Interviewer: The target is 3-hydroxybutyryl-CoA dehydrogenase from Streptomyces, possibly just one domain of it.

Target sequence: MSRDIRRVGVVGGGQMGAGIAEVCARAGLDTVVCEVDAVAARDRVAASLDRAVERGKLTRAAARDALDRMVFSGSLEDLADRQLVVEAVVENADAKTEIFTALDKIVEAPDAVLASNTSSLPVELSAPTPWDR

Starting nanobody sequence: DVQLVESGGGLVQPGGSLRLSCAASGDISIFILMGWYRQAPGKQRELVATINRGGGTSYADSVKGRFTISRDNAKNTVYLQMNSLRPEDTAVYYCNAVRRLRSGGMKKYWGQGTLVTVSS

Predicted starting complex, target first:
């Protein structure tokens, strides 16, 4: 069954994770970012949105609306209701495996997609979990 | 239909302390995240501190070591202890809470704000 994706999670609030989350929020998606340094992650997104507004690429109102669609949390459990979760932590196979194992237990929907934003790791380490099938 | 009401703002000298309170009209255990924002005149609203359901906290660099966020679930209240206050901390402080909706998605709640003025 095809479903519209409206609720997205991002693990990691570094430059890549913040960028992915920003794109999702600007596209109108309900976006949760899981990052222990949640304030820094929000500041990163806010600064990027400010630059887009200064360059005339985005209105101030649209930037506020995008931030309003975002929640910056330090708990993976807040991703339980996400339909798509993108993992954007450092390139470390053990860390990614631990995160995917935890997400397998946390994410409730059997048809949820868990993805890794990496091209440098072997496919089996970044492959979709069994519940993606 | 939860309401958030801030209190504890006021005028204080540089180096002084204030404790802000955010009282919720209902059970705060429904919130996945609570926090404090502030907005100075002519500035955009910025996130100051957050506390999640598990007790994990995050702070803006400008307030680390001076401000402490905490919560008391029995009193349905979140606090911001502000020490070593500086003129740059002058702002309207807003309480924020986030809950997960049963239908999916997140809902944010905001208080009306409390003014903190740090001035000699």
């Amino acid at each position: 069954m095809s479903r519209d994706i409206r609720r997205v999670g991002v693990v990691g609030g570094g430059q890549m994770g913040a960028g992915i989350a920003e794109v999702c929020a600007r596209a109108g998606l309900d976006t949760v970012v899981c990052e222990v340094d949640a304030v820094a992650a929000r500041d990163r997104v806010a600064a990027s949105l400010d630059r887009a507004v200064e360059r005339g690429k985005l209105t101030r109102a649209a930037a506020r609306d995008a931030l309003d669609r975002m929640v910056f949390s330090g708990s993976l459990e807040d991703l339980a209701d996400r339909q798509l979760v993108v993992e954007a932590v450092v390139e470390n196979a053990d860390a990614k495996t631990e995160i995917f194992t935890a997400l397998d237990k946390i994410v409730e929907a059997p048809d949820a997609v868990l993805a890794s934003n990496t091209s440098s790791l072997p496919v089996e380490l970044s492959a979709p979990t069994p519940w993606d099938r | 239909d939860v309401q958030l009401v801030e209190s504890g703002g006021g005028l204080v000298q540089p180096g002084g302390s204030l404790r802000l309170s955010c009282a919720a009209s209902g059970d705060i255990s429904i919130f996945i995240l609570m926090g404090w924002y502030r907005q100075a005149p002519g500035k955009q609203r910025e996130l100051v501190a957050t506390i999640n359901r598990g007790g994990g906290t995050s702070y803006a660099d400008s307030v680390k070591g001076r401000f402490t966020i905490s919560r008391d679930n029995a009193k349905n209240t979140v606090y911001l202890q502000m020490n070593s206050l500086r003129p740059e901390d002058t702002a309207v402080y807003y309480c924020n809470a986030v809950r997960r909706l049963r239908s999916g998605g997140m809902k944010k709640y905001w208080g009306q704000g409390t003014l903190v003025t740090v001035s000699s």

Designer: Every structure and binding effect discussed here is computed, not measured.

Interviewer: Numbering sequentially along each chain, do the binder changes Arg53 to Ser and Met106 to Leu make it stickier in the predictions?

Designer: No, about equally sticky, so the starting design remains the incumbent. Position 53, in CDR2, has no steady contact either way. In CDR3, leucine keeps methionine's backbone hydrogen bond to target Asp30 and its packing against Val71, but loses Val32. Binder Ser58 also drops its hydrogen bond to target Asp37. Together, these losses seem tolerable.

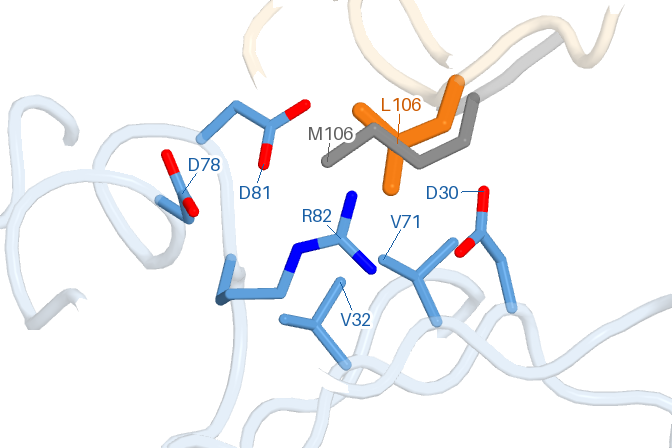
Met106 to Leu near target Asp30, Val32 and Val71, with the old side chain gray, the new one orange and target residues blue. Throughout, dashed lines are the polar contacts of just the one model drawn; the description keeps to bonds found in a majority of the models.

Interviewer: Would the binder be expected to bind better or worse after Thr57 to Ile and Arg100 to Pro?

Designer: Neither, it should be similar, and the incumbent stays. Thr57 in CDR2 only grazes target Val36, and isoleucine finds no steady partner. Arg100 in CDR3 rests against target Asp81 and forms a salt bridge with Glu108. Proline does neither, which suggests those contacts are dispensable here.

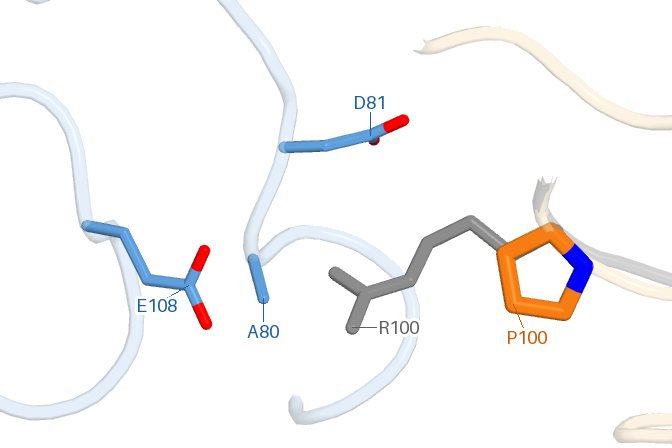
Arg100 to Pro, with target Ala80, Asp81 and Glu108.

Interviewer: Does the variant with Ser58 to Phe and Gly105 to Ser lose predicted affinity?

Designer: Yes, a great deal, and no reliable pose emerges. In the incumbent, CDR2's Ser58 hydrogen-bonds to target Asp37 and to the backbone of Ala38 and Val39, where a helix begins. Phenylalanine is bulky and lacks the hydroxyl for that. CDR3's Gly105 bonds through its backbone to target Asp81, and a side chain might disturb that fit. Either change could be responsible.

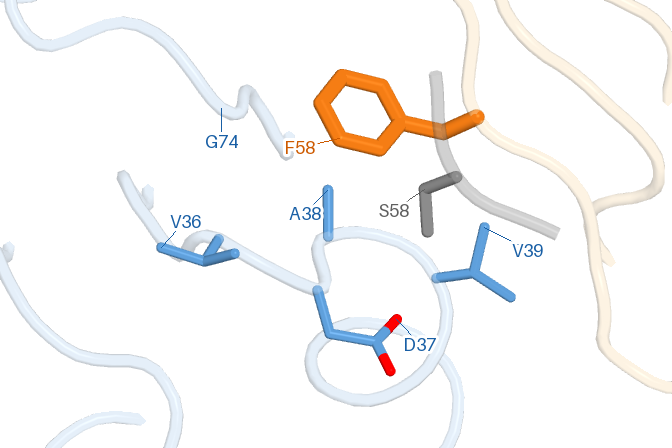
Ser58 to Phe, with target Asp37, Ala38 and Val39.

Interviewer: Do Ile32 to Gln and Lys108 to Tyr make the modelled binder stickier?

Designer: No, far less sticky, with no dependable placement. Ile32 in CDR1 normally leans on target Asp78. Lys108 in CDR3 hydrogen-bonds to the backbone of target Leu67, Asp68 and Met70, where a helix gives way to a strand. Lysine's ammonium group can serve several carbonyls at once, which tyrosine cannot. That is a plausible cause, though glutamine may contribute.

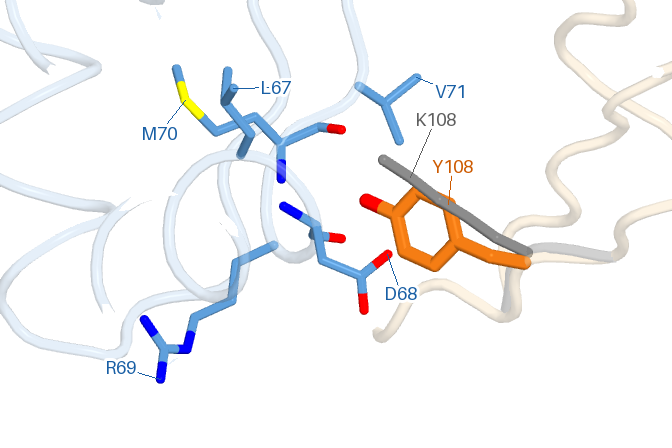
Lys108 to Tyr, laid onto the incumbent's pose, with target Leu67, Asp68 and Met70.

Interviewer: Is binding predicted to be better or worse after Tyr59 to Thr and Val98 to His?

Designer: Much worse, apparently, and the pose becomes uncertain. Tyr59 in CDR2 only brushes target Val39, whereas Val98 in CDR3 sits against Val71 on a target strand. A larger, polar histidine may suit that nonpolar contact poorly, but I can't separate the two changes.

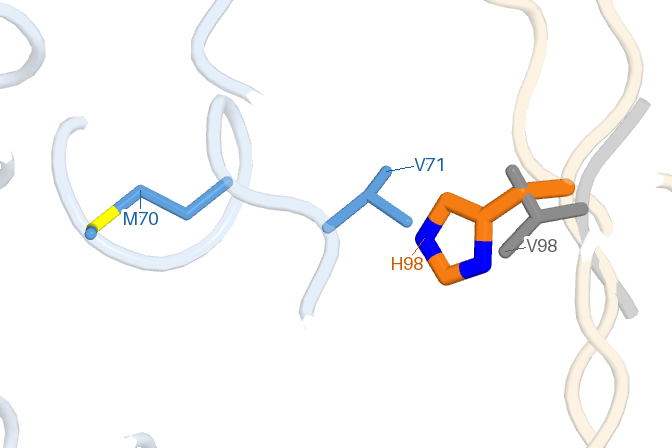
Val98 to His, with target Met70 and Val71.

Interviewer: Does the design with Ser58 to Arg and Arg100 to Lys lose computed affinity?

Designer: Yes, heavily, and it has no credible pose. Lysine keeps the positive charge facing target Glu108, and even proline was tolerated at that position, so I suspect binder position 58. Arginine might seem a good partner for target Asp37, but it is probably too long to reproduce serine's close backbone bonds.

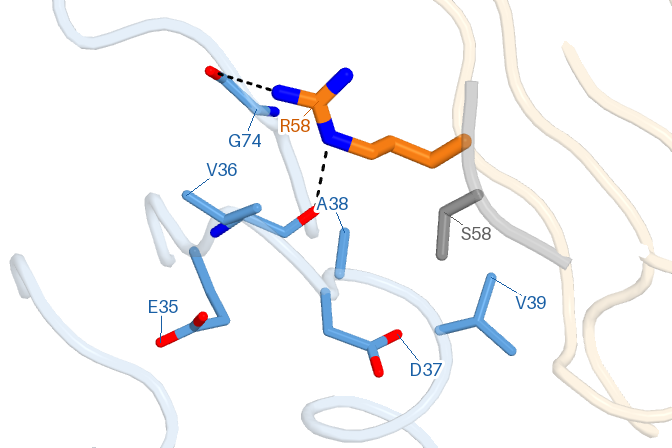
Ser58 to Arg, with target Asp37, Ala38 and Val39.

Interviewer: Should Ser58 to Asn with Arg100 to Leu make it stickier?

Designer: No, it is predicted to be much less sticky, without a settled pose. Leucine gives up the salt bridge to target Glu108, but so did proline. Asparagine can hydrogen-bond, so if it is the cause, polarity alone is not enough beside target Asp37, and serine's size and geometry matter too.

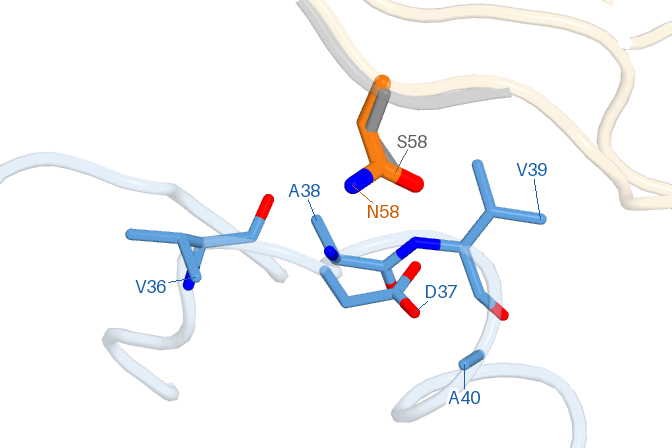
Ser58 to Asn, laid onto the incumbent's pose, with target Asp37, Ala38 and Val39.

Interviewer: Would modelled binding be better or worse after Arg100 to Ile and Gly105 to Asp?

Designer: Far worse, and the binder can't be placed with confidence. These changes remove a positive charge and add a negative one beside target Asp81, so repulsion is a reasonable guess. Since the serine design also fared badly, binder position 105 may simply need glycine, though neither design isolates it.

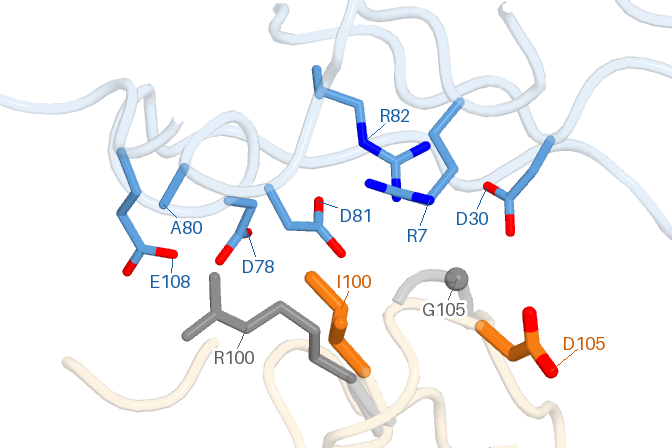
Arg100 to Ile and Gly105 to Asp, laid onto the incumbent's pose, with target Asp78, Asp81 and Glu108.

Interviewer: Does combining Arg100 to Ile with Lys108 to Ala cost predicted affinity?

Designer: Yes, a lot, leaving no trustworthy pose. Alanine cannot replace lysine's hydrogen bonds to the backbone of target Leu67, Asp68 and Met70. Both a large and a small replacement for binder Lys108 now accompany steep losses, which hints that its ammonium group matters. Isoleucine could share the blame.

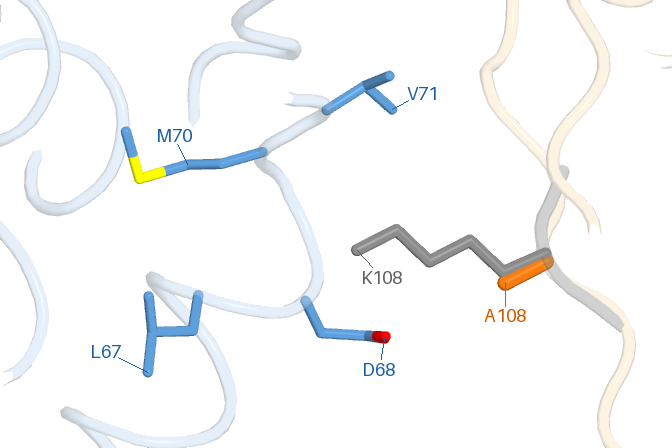
Lys108 to Ala, laid onto the incumbent's pose, with target Leu67, Asp68 and Met70.

Interviewer: Do Leu33 to Trp and Tyr59 to Trp give a stickier binder in the model?

Designer: No, a far less sticky one, with its position unresolved. Leu33 in CDR1 lightly touches target Val71 and Phe72, and Tyr59 just reaches Val39. Such faint contacts don't explain the loss, though there may be no room for tryptophan at one or both sites.

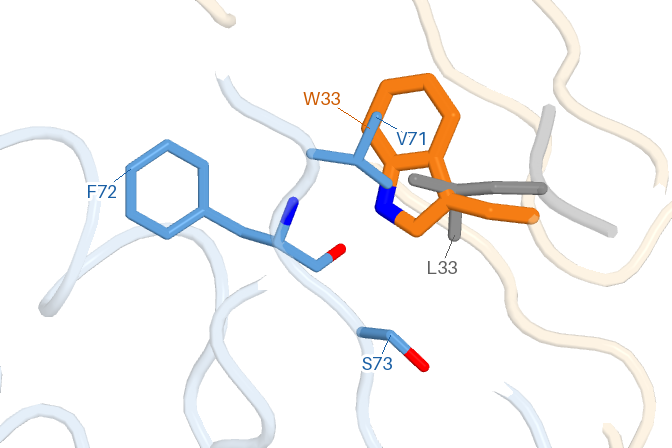
Leu33 to Trp, with target Val71, Phe72 and Ser73.

Interviewer: Would the binder be expected to do better or worse after Leu33 to Ile and Arg53 to Ser?

Designer: Better, and this design becomes the incumbent. Isoleucine keeps the light contact with target Val71 and Phe72 and extends it to Ser73, while position 53 still has no steady partner. Binder Arg100 trades its salt bridge with target Glu108 for one with Asp78, and gains hydrogen bonds to the backbone of Glu77 and Asp78. Arg53 to Ser appeared earlier in a neutral pair, so I lean toward isoleucine's branched shape fitting the strand better, but that is an inference.

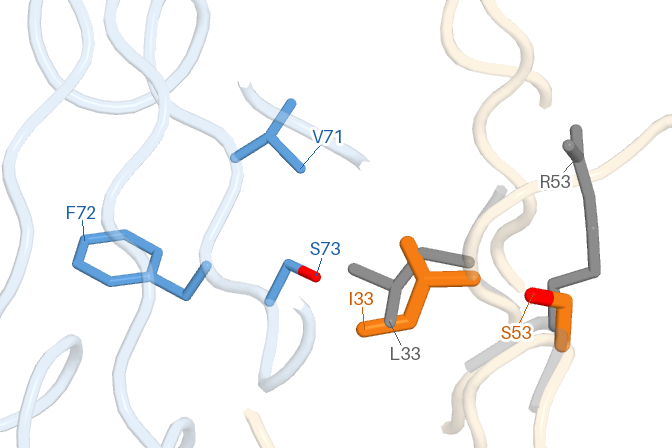
Leu33 to Ile and Arg53 to Ser, with target Val71, Phe72 and Ser73.

Interviewer: On that incumbent, do Ile32 to Arg and Tyr59 to Ile lose predicted affinity?

Designer: No, they gain affinity, and both are carried forward. Arginine still lies against target Asp78, as isoleucine did, and adds a salt bridge to it, a natural match for this acidic helix. Binder Arg100 returns to target Glu108, giving up its bonds to Asp78 and its packing on Asp81, while binder Met106 now contacts Asp78. Ile59 still skims target Val39 but loses tyrosine's faint touch on Asp37. The new salt bridge is the likeliest explanation, although the changes come together.

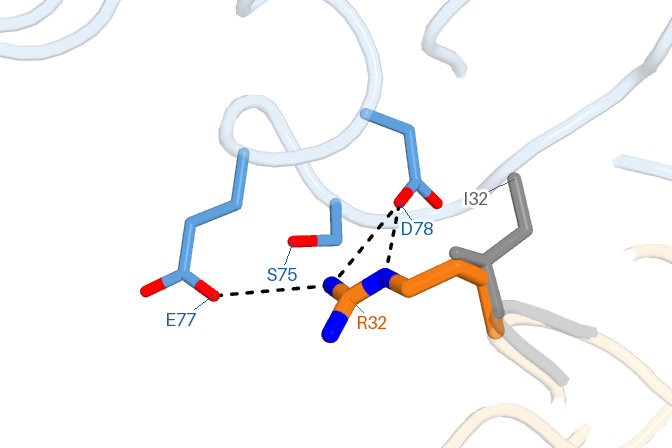
Ile32 to Arg, with target Ser75, Glu77 and Asp78.

Interviewer: Are Thr50 to Met and Ser58 to Phe predicted to make this new incumbent stickier?

Designer: No, much less sticky, and no convincing pose remains. Thr50 in CDR2 only just meets target Ala38, which Ser58 also contacts. Both replacements add bulk near the start of that helix, and phenylalanine again removes serine's hydrogen bonding. Either could prevent a close approach.

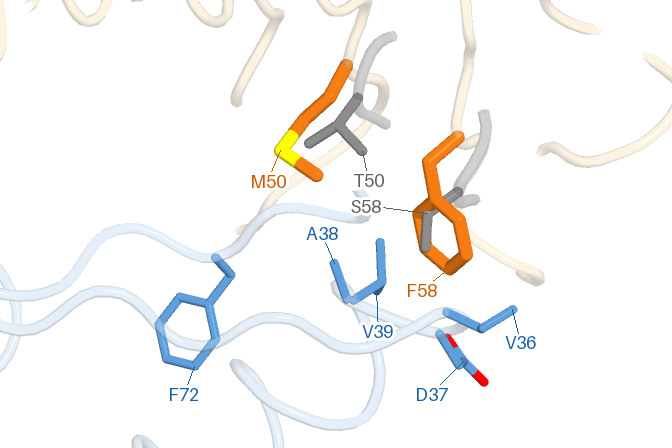
Ser58 to Phe and Thr50 to Met, with target Asp37, Ala38 and Val39.

Interviewer: Would computed binding be better or worse after Arg32 to Tyr and Thr50 to Val?

Designer: Far worse, with no reliable pose. Tyrosine cannot form the salt bridge to target Asp78, and valine keeps threonine's shape near Ala38 but lacks its hydroxyl. Earlier incumbents held a pose with uncharged Ile32, so lost charge alone seems an incomplete explanation.

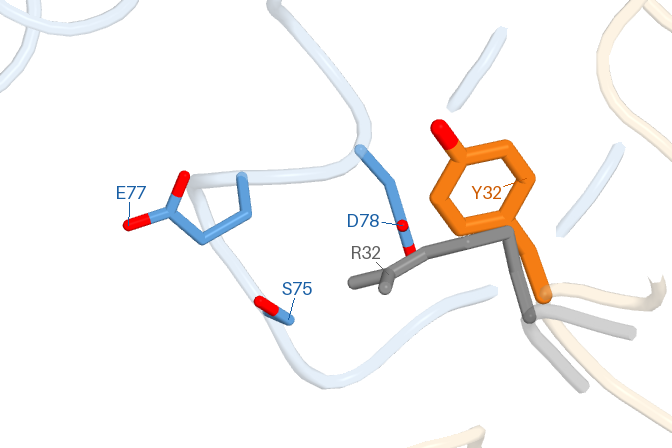
Arg32 to Tyr, with target Ser75, Glu77 and Asp78.

Interviewer: Does the variant with Arg32 to His and Gly104 to Ala lose affinity in the predictions?

Designer: Yes, sharply, and its placement is uncertain. Histidine is shorter than arginine and mostly neutral, so probably a poorer partner for target Asp78. Gly104 in CDR3 sits lightly against target Arg7 and Asp81, and alanine could restrict the loop's shape there. I can't apportion the loss.

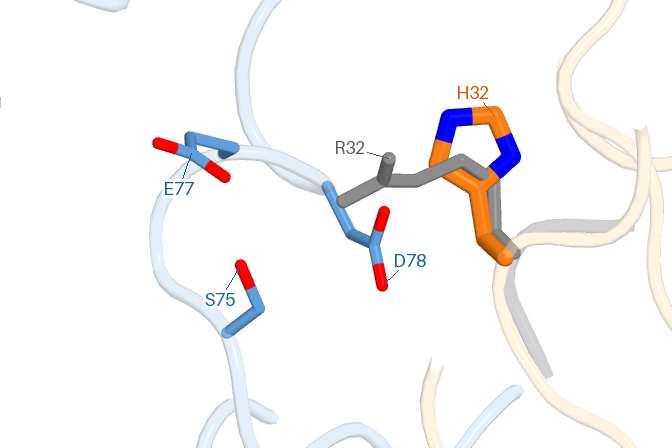
Arg32 to His, with target Ser75, Glu77 and Asp78.

Interviewer: Do Arg32 to Glu and Met106 to Leu make the modelled binder stickier?

Designer: No, far less sticky, with no dependable pose. Glutamate brings negative charge toward target Glu77 and Asp78, likely replacing attraction with repulsion. Leucine at binder position 106 was tolerated earlier, which points toward glutamate. However, Met106 now touches target Asp78 as well as Val71, so that tolerance may not carry over.

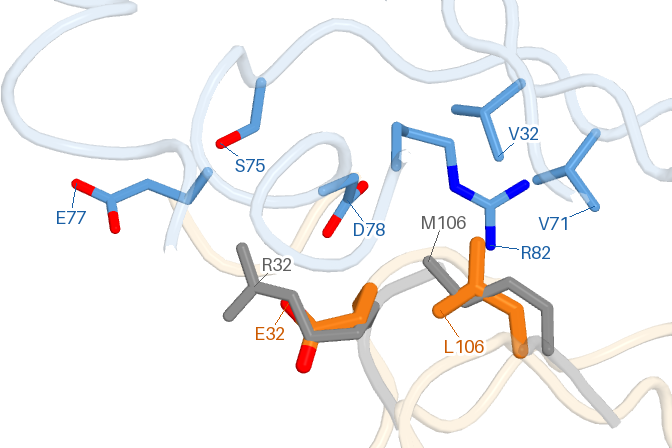
Met106 to Leu and Arg32 to Glu, with target Val71, Glu77 and Asp78.

Interviewer: Should it bind better or worse after Arg32 to Glu and Ser58 to Gly?

Designer: Much worse, by prediction, and the pose is again unresolved. Besides reversing the charge facing target Asp78, this removes the hydroxyl that serves Asp37, Ala38 and Val39. Glycine adds no bulk, but with glutamate present, the design can't show whether smallness alone would suffice at binder position 58.

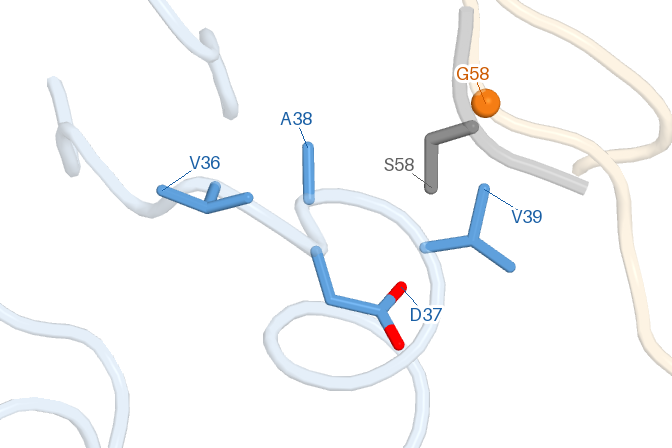
Ser58 to Gly, with target Asp37, Ala38 and Val39.

Interviewer: Does the design with Arg32 to His and Thr50 to Phe lose predicted affinity?

Designer: Yes, a large amount, and it lacks a credible pose. Histidine again takes arginine's place opposite target Asp78, while phenylalanine may crowd Ala38. Every replacement for binder Arg32 or Thr50 accompanies a steep loss, though always alongside another change.

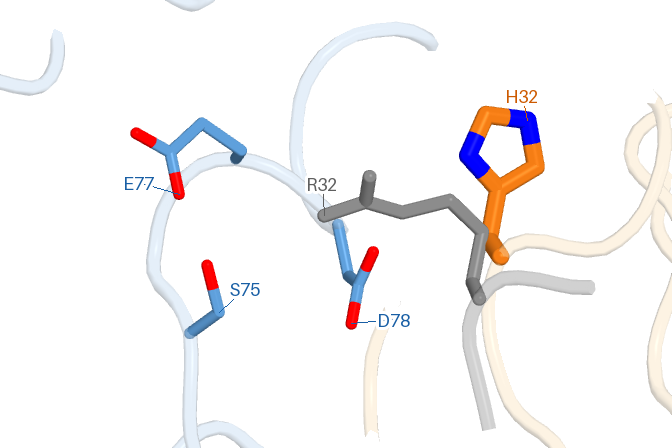
Arg32 to His, with target Ser75, Glu77 and Asp78.

Interviewer: Which design is best overall?

Designer: The incumbent carrying Ile32 to Arg, Leu33 to Ile, Arg53 to Ser and Tyr59 to Ile. It is predicted to bind far better than the starting design, with a confidently modelled interface.

Final sequence: DVQLVESGGGLVQPGGSLRLSCAASGDISIFRIMGWYRQAPGKQRELVATINSGGGTSIADSVKGRFTISRDNAKNTVYLQMNSLRPEDTAVYYCNAVRRLRSGGMKKYWGQGTLVTVSS

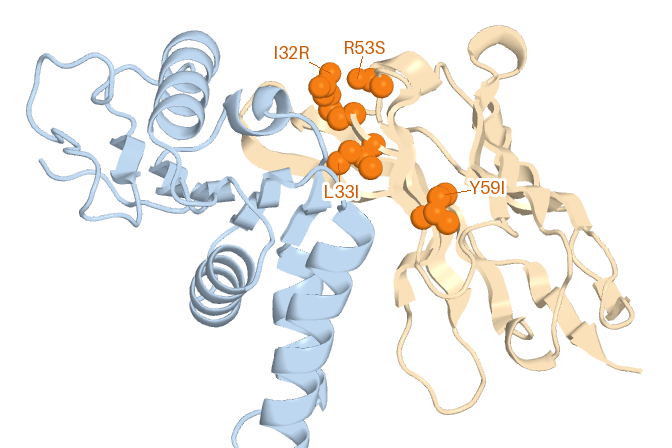
The whole final complex, with the target pale blue, the binder pale orange and the side chains that differ from the start as orange spheres.

Interviewer: What does this target want from a binder?

Designer: The predictions favor positive charge toward its acidic patch, with binder Arg32 on target Asp78. Binder Arg100 pairs with target Glu108, though it appears less essential. They favor precise hydrogen bonding, from binder Ser58 to target Asp37, Ala38 and Val39, from binder Lys108 to the backbone of target Asp68 and Met70, and from binder Gly105's backbone to target Asp81.

Along the target's strand, they favor moderately sized nonpolar side chains, with binder Ile33 against Ser73, and binder Val98 and Met106 against Val71. The unchanged framework contributes too, with binder Tyr37 and Leu47 on target Arg42, Leu47 also on Val39, and binder Gln44 on target Arg60.

Because the changes come in pairs, the cautions are inferences. The predictions argue against acidic residues at binder positions 32 and 105, large rings at 33, 50 and 58, and giving up Ser58, Val98, Lys108 or the CDR3 glycines.